User: The target is the bacterial ribosomal silencing factor RsfS: MEARKKALLAARLAEERKAEDVVVLDMRKVANFCDYFVICSAASQRRAAAIAELIEETFDQHGLVLKSVEGKREGVWILLDYSDIVIHIFFKDVRDYYSLDRLWADAKKVNVRGSRKTTPVTP
The starting antibody Fv is: VH: EVQLVQSGAEVKKPGASVKVSCKASGYTSDLHIVHWVRQAPGQGLEWIGGILPVFDEAKYRQKFQGRVTMTADTSTSTVYMELSSLRSEDTAVYYCARKIQIERGGSITPAIAVWGQGTLVTVSS VL: DVQVTQSPSSLSASVGDRVTITCRSSQSLLSRTGRQRLSWYLHKPGKAPQLLIYEASNRASGVPDRFSGSGSGTDFTLTISSLQPEDFATYYCMQTLQTPYTFGQGTKVEIK

Predicted complex (target, then binder):
């Protein structure tokens, strides 16, 4: 599965699990270590863990290899590293403290809205 | 409470094609694979392939590669399986199936648990 | 491809009997995340398959506690502690570690 599709799938799964402030960043022109970031917030630490679990289970079904995971036990800042994409799930109270959106402000945002490739829609 | 409802039984001649539909209702999502499984008379269960509806992307068991096509229409929550160049050994009940993403208690059942009612396809001269 | 093989292919039993079915895989079904990718299904003629056990040992919702699963790696067992009239069916194990997903050939449990 292409990196962009993996990032969009992760973002949509996060939304399905009630994540907030879901953002996909195209990192290809601003970093060497991955192609896309997926960043989202959860209303609770338990919700953050639930979002991570849905993404991990779904990605495992596609044979996608989890390179590393950090922070899952605590649920404050969960990092799922799938090599070409990296997924960040924050307990919402700490999202602004780490300022990932500001740190990577030069990255292009990918439109997560609508998954259909043949019927593009502008907001 | 996801339900999968399949199209009705079909009778085909060898060499023809069949297209079976599988419509999801209730709480559903286009982000999860819909699998197709068949059982020929007197035989066990056989996985045919699966489709990810959000991207209209499918994987097939090698023995069906070139004869099977799976497609999705996410606007109607429906997936299709088309099997071409039918042979008598393709006579079977065809099922669509998927995982339950979120159970009532908020947990995930990581296994195929929701099945359509089955579609009998009979291939005879 | 991953092959899974069930034993026995059929058995005869009476209501109240303890029934044991085995499933063996050609390779370990342990995923990289530590999950056993082996499920058990019950199948009756004219009905869709019913999930009984997932990840080797977890009962699916609504499945009676007389059904239990055990095992890891390559060797797995389904046990029915006290067979009931509704348990006469064909049972399948299924691996979902990697595509193509594969079923065992089935175990038919018949009334004695």
Where do they meet?

Reply: On a mostly helical surface. The heavy chain covers target K5 to R17, and both chains reach the stretch from target E53 to V65. Numbering is sequential along each chain. All structures and binding changes here come from a model's assessment of each variant's interface, not from measurement.

User: What does heavy-chain Q101→Y/T109→S do in the first round?

Reply: In CDR-H3, Q101 grazes target E16 and T109 has no lasting contact. The pair is predicted to strengthen binding and becomes the parent sequence. The pose shifts, and Y101 lies against target L54 and hydrogen-bonds to target T58, while heavy-chain E103 gains a salt bridge to target R17. S109 stays free, so tyrosine seems the likelier contributor, though neither edit is isolated.

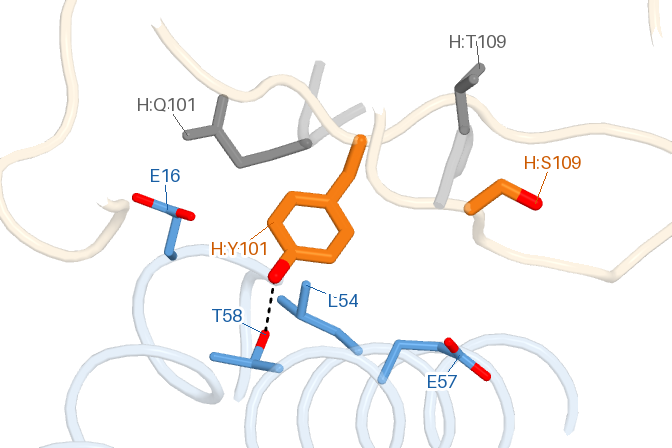
Heavy-chain Q101→Y/T109→S, with old side chains gray, new ones orange, and target E16, L54, E57 and T58 blue. The close-ups each come from a single predicted structure, whose polar contacts are dashed; a bond that most other predictions lack is treated as absent in the text.

User: And heavy-chain E103→D?

Reply: E103 makes that salt bridge with target R17. Predicted binding is unchanged, so the parent sequence stays. Aspartate keeps the bridge, suggesting that either acid can reach.

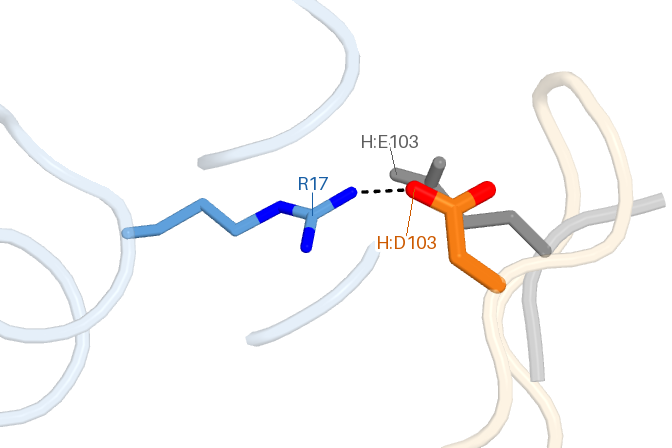
Heavy-chain E103→D beside target R17.

User: What about heavy-chain S107→R/P110→L?

Reply: S107 brushes target E53, and P110 rests against target E57 and Q61. This is a predicted gain, and both edits carry forward. R107 still only brushes target E53, while L110 adds contact with target T58, although heavy-chain Y101 loses its hydrogen bond there. Leucine may cover the helix better than proline, but the edits' shares cannot be separated.

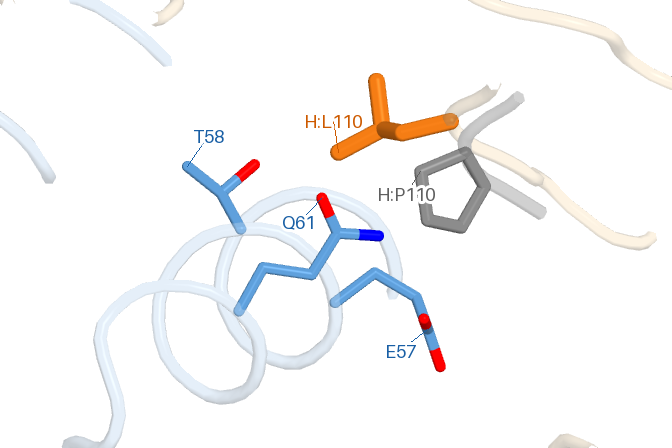
Heavy-chain P110→L with target E57, T58 and Q61.

User: How does heavy-chain V54→S/F55→W fare?

Reply: In CDR-H2, V54 contacts target R116, and F55 covers target K5, L8 and L9. Predicted binding is sharply reduced, and neither edit is kept. S54 only skims target R12, while W55 trades target L8 for M1. Losing valine's nonpolar surface, fitting in a larger ring, or both could be responsible.

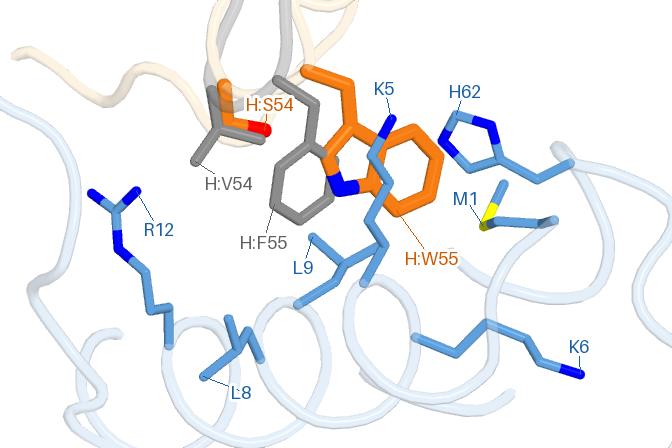
Heavy-chain V54→S/F55→W near target M1, K5, L8, L9 and R12.

User: And heavy-chain Y101→H/light-chain R32→N?

Reply: Y101 now leans on target E16, and R32 in CDR-L1 lightly touches target D60 and V65. The pair is predicted to be harmless but brings no gain, so it is set aside. H101 meets target L54, and N32 makes a backbone hydrogen bond with target D60. These contacts may simply replace the old ones.

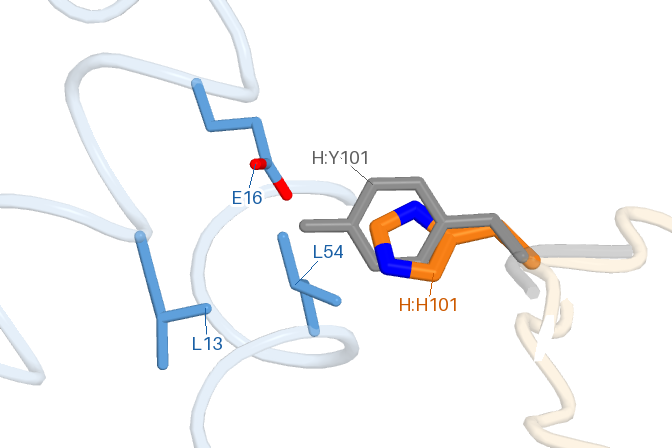
Heavy-chain Y101→H among target L13, E16 and L54.

User: What happens with heavy-chain L52→K?

Reply: L52 in CDR-H2 makes only glancing contact with target M1 and H62. The result is a large predicted loss, so leucine stays. Lysine presses against target H62, while heavy-chain F55 loses target L8. A charge may be poorly tolerated beside this nonpolar patch, though the contacts hardly explain so large an effect.

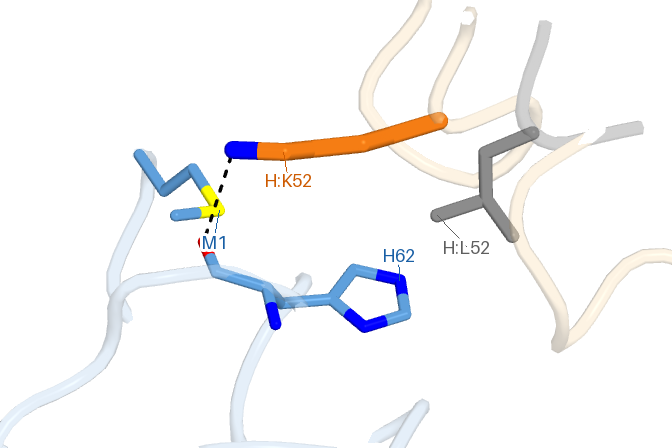
Heavy-chain L52→K with target M1 and H62.

User: What about heavy-chain G106→N?

Reply: G106 in CDR-H3 just reaches target E53. Predicted binding is about the same, and glycine is retained. Asparagine hydrogen-bonds to target R46, but heavy-chain F55 loses target L8 and light-chain R37 loses target Q61, perhaps cancelling the benefit.

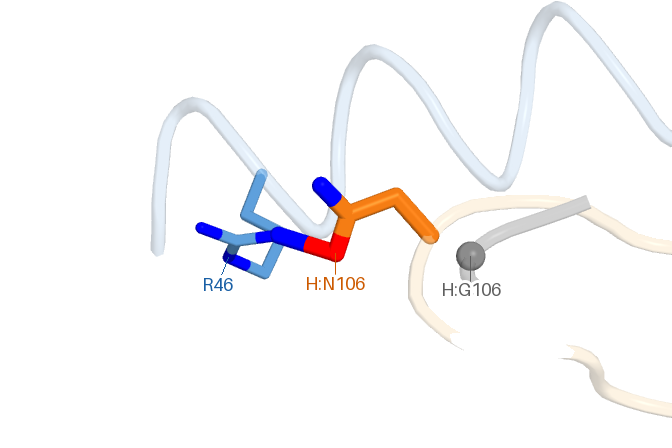
Heavy-chain G106→N beside target R46.

User: And light-chain T33→I?

Reply: T33 in CDR-L1 hydrogen-bonds to target E57 and sits against target D60. The edit is predicted to be helpful and joins the parent sequence. I33 keeps the contact with target D60 and adds a backbone hydrogen bond to it, while heavy-chain L110 gains backbone hydrogen bonds with target E57 and Q61. The larger nonpolar side chain may seat both loops better, outweighing the lost hydroxyl.

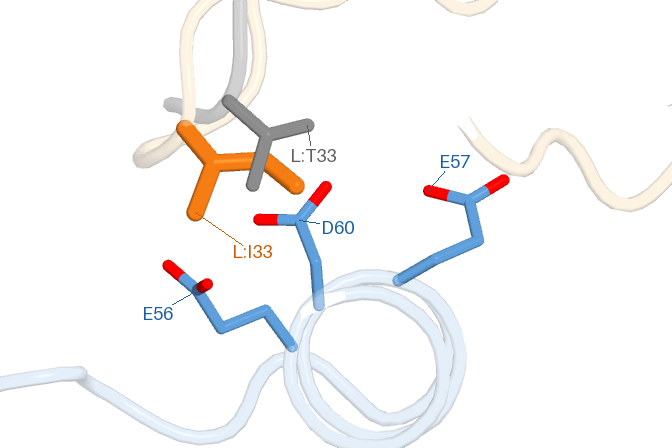
Light-chain T33→I with target E56, E57 and D60.

User: What does heavy-chain G26→E do?

Reply: G26 in CDR-H1 has no persistent target contact. The edit is predicted to be neutral and is not adopted. Glutamate finds no steady partner either, which probably explains this, although heavy-chain V54 gains a backbone hydrogen bond with target R116.

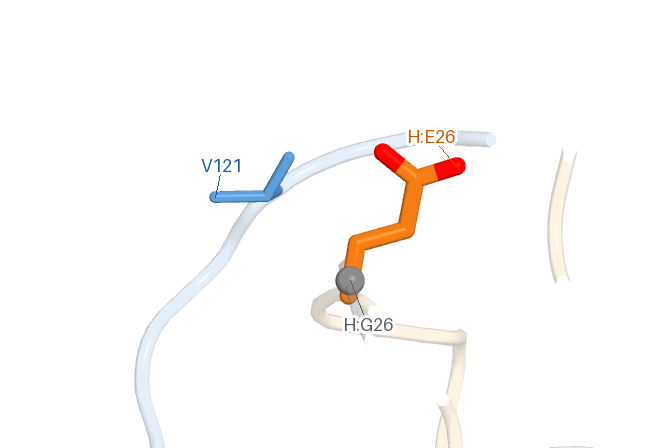
Heavy-chain G26→E shown with target V121.

User: And heavy-chain D30→E?

Reply: D30 in CDR-H1 forms a salt bridge with target R12. Predicted binding is unchanged, and aspartate stays. Glutamate makes the same bridge, so its extra length appears tolerated.

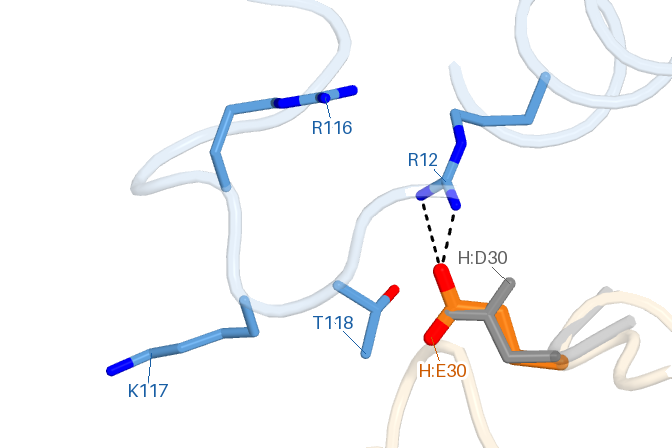
Heavy-chain D30→E near target R12, R116, K117 and T118.

User: What about a round combining heavy-chain D30→E/light-chain I33→S?

Reply: D30 pairs with target R12, while I33 lies against target D60 and shares a backbone hydrogen bond with it. The combination is predicted to weaken binding and is dropped. E30 holds its bridge, but S33 scarcely reaches target D60, and light-chain R37 loses target Q61. Since D30→E alone is neutral, serine is the likely cause. Together with the threonine comparison, this suggests that nonpolar bulk matters here.

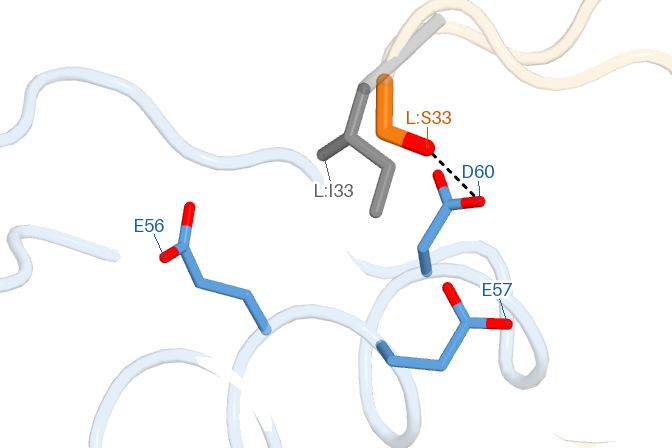
Light-chain I33→S with target E56, E57 and D60.

User: How does heavy-chain Y101→K/light-chain S31→Y fare?

Reply: In the current parent sequence, Y101 grazes target E16 and S31 hydrogen-bonds to target D60. The pair is predicted to be very harmful and is discarded. K101 contacts target L54 but brings its positive charge near target R17, and light-chain Y31 touches target D60 without the hydrogen bond. The pose shifts, and heavy-chain L110 loses its backbone hydrogen bonds. Repulsion, tyrosine's bulk or both may be to blame.

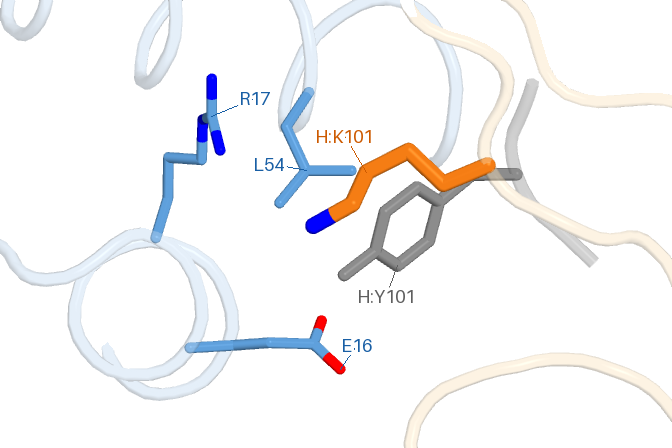
Heavy-chain Y101→K among target E16, R17 and L54.

User: And heavy-chain L31→V/Y101→I?

Reply: L31 in CDR-H1 nestles among target L9, R12, L13 and E16, the last of which Y101 also brushes. Predicted binding holds level, leaving the parent sequence as it is. V31 loses target E16, but heavy-chain H32 hydrogen-bonds to it, and I101 meets target L54. Both positions stay hydrophobic, which may explain the tolerance.

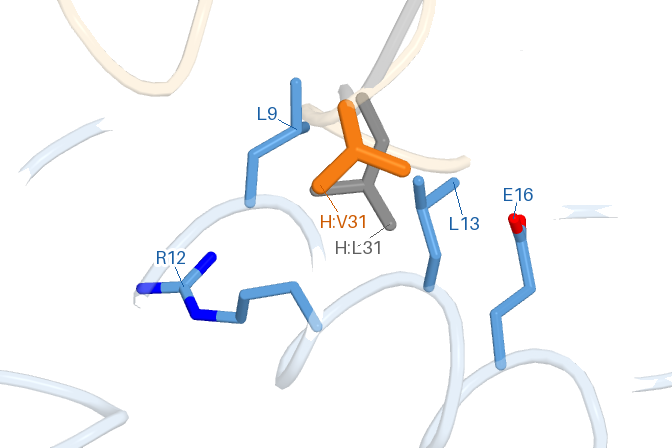
Heavy-chain L31→V with target L9, R12, L13 and E16.

User: What about heavy-chain S29→T?

Reply: S29 in CDR-H1 hydrogen-bonds to target E16. There is no clear predicted change, so serine remains. Threonine preserves the bond, presumably because it also offers a hydroxyl.

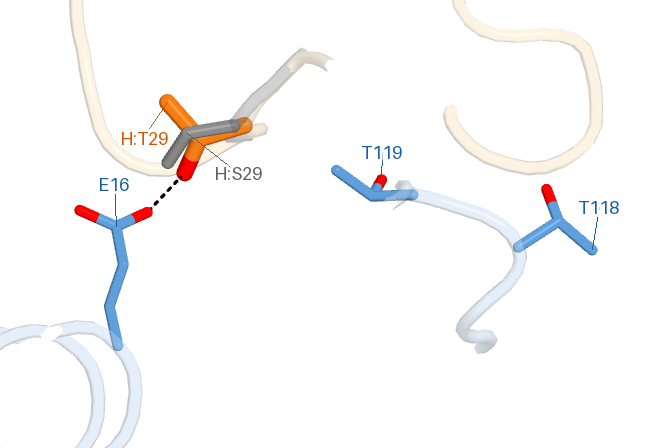
Heavy-chain S29→T near target E16, T118 and T119.

User: And heavy-chain I108→Y?

Reply: I108 in CDR-H3 fits against target E53 and L54, with a backbone hydrogen bond to the former. Predicted binding is reduced, and isoleucine stays. Tyrosine additionally reaches target R17 and A50, but the backbone bond disappears, as does the bridge from heavy-chain E103 to target R17. The ring may crowd out these interactions, and a new bridge from heavy-chain R107 to target E53 apparently fails to compensate.

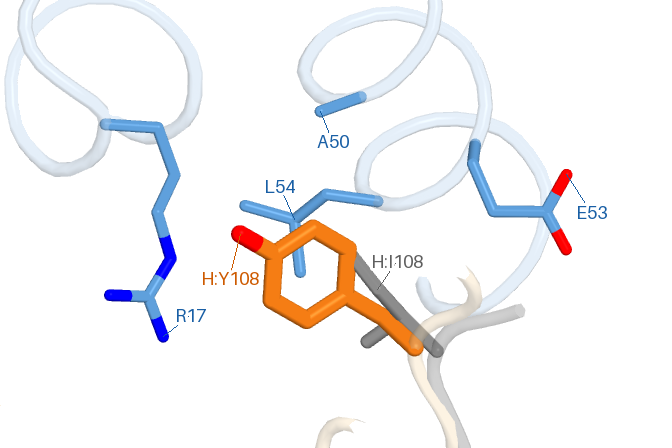
Heavy-chain I108→Y with target R17, A50, E53 and L54.

User: Which design comes out best overall?

Reply: The one with heavy-chain Q101→Y/S107→R/T109→S/P110→L and light-chain T33→I. Its predicted binding is greatly improved over the start, and its interface is modelled with confidence.
Its sequence is: VH: EVQLVQSGAEVKKPGASVKVSCKASGYTSDLHIVHWVRQAPGQGLEWIGGILPVFDEAKYRQKFQGRVTMTADTSTSTVYMELSSLRSEDTAVYYCARKIYIERGGRISLAIAVWGQGTLVTVSS VL: DVQVTQSPSSLSASVGDRVTITCRSSQSLLSRIGRQRLSWYLHKPGKAPQLLIYEASNRASGVPDRFSGSGSGTDFTLTISSLQPEDFATYYCMQTLQTPYTFGQGTKVEIK

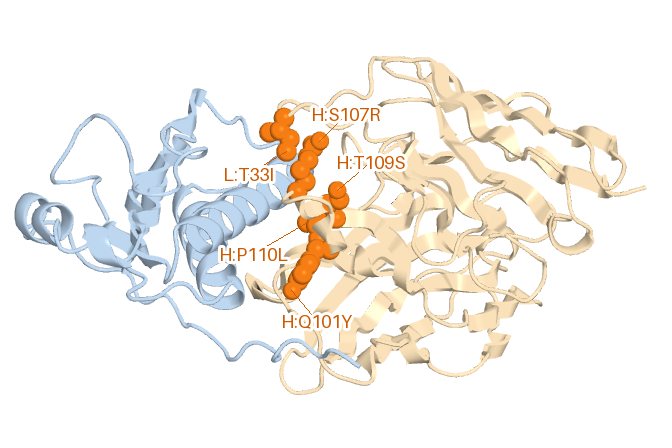
The whole final complex, with the target pale blue, the binder pale orange and side chains that differ from the start as orange spheres.

User: What does this target want from a binder?

Reply: The predictions favor well-fitted nonpolar side chains: heavy-chain L31 and F55 around target L9, heavy-chain I108 on target L54, heavy-chain L110 across target E57, T58 and Q61, and light-chain I33 against target D60. Heavy-chain position 101 appears to accept tyrosine, histidine or isoleucine.

Around these, they favor complementary polar groups: either acid at heavy-chain 30 and 103 for target R12 and R17, a hydroxyl at heavy-chain 29 for target E16, and light-chain S31, R35 and R37 facing the target's acidic E53, E57 and D60.

They disfavor lysine at heavy-chain 52, tyrosine at heavy-chain 108 and small polar residues at light-chain 33. They also argue against heavy-chain V54→S/F55→W and heavy-chain Y101→K/light-chain S31→Y, each assessed only as a pair.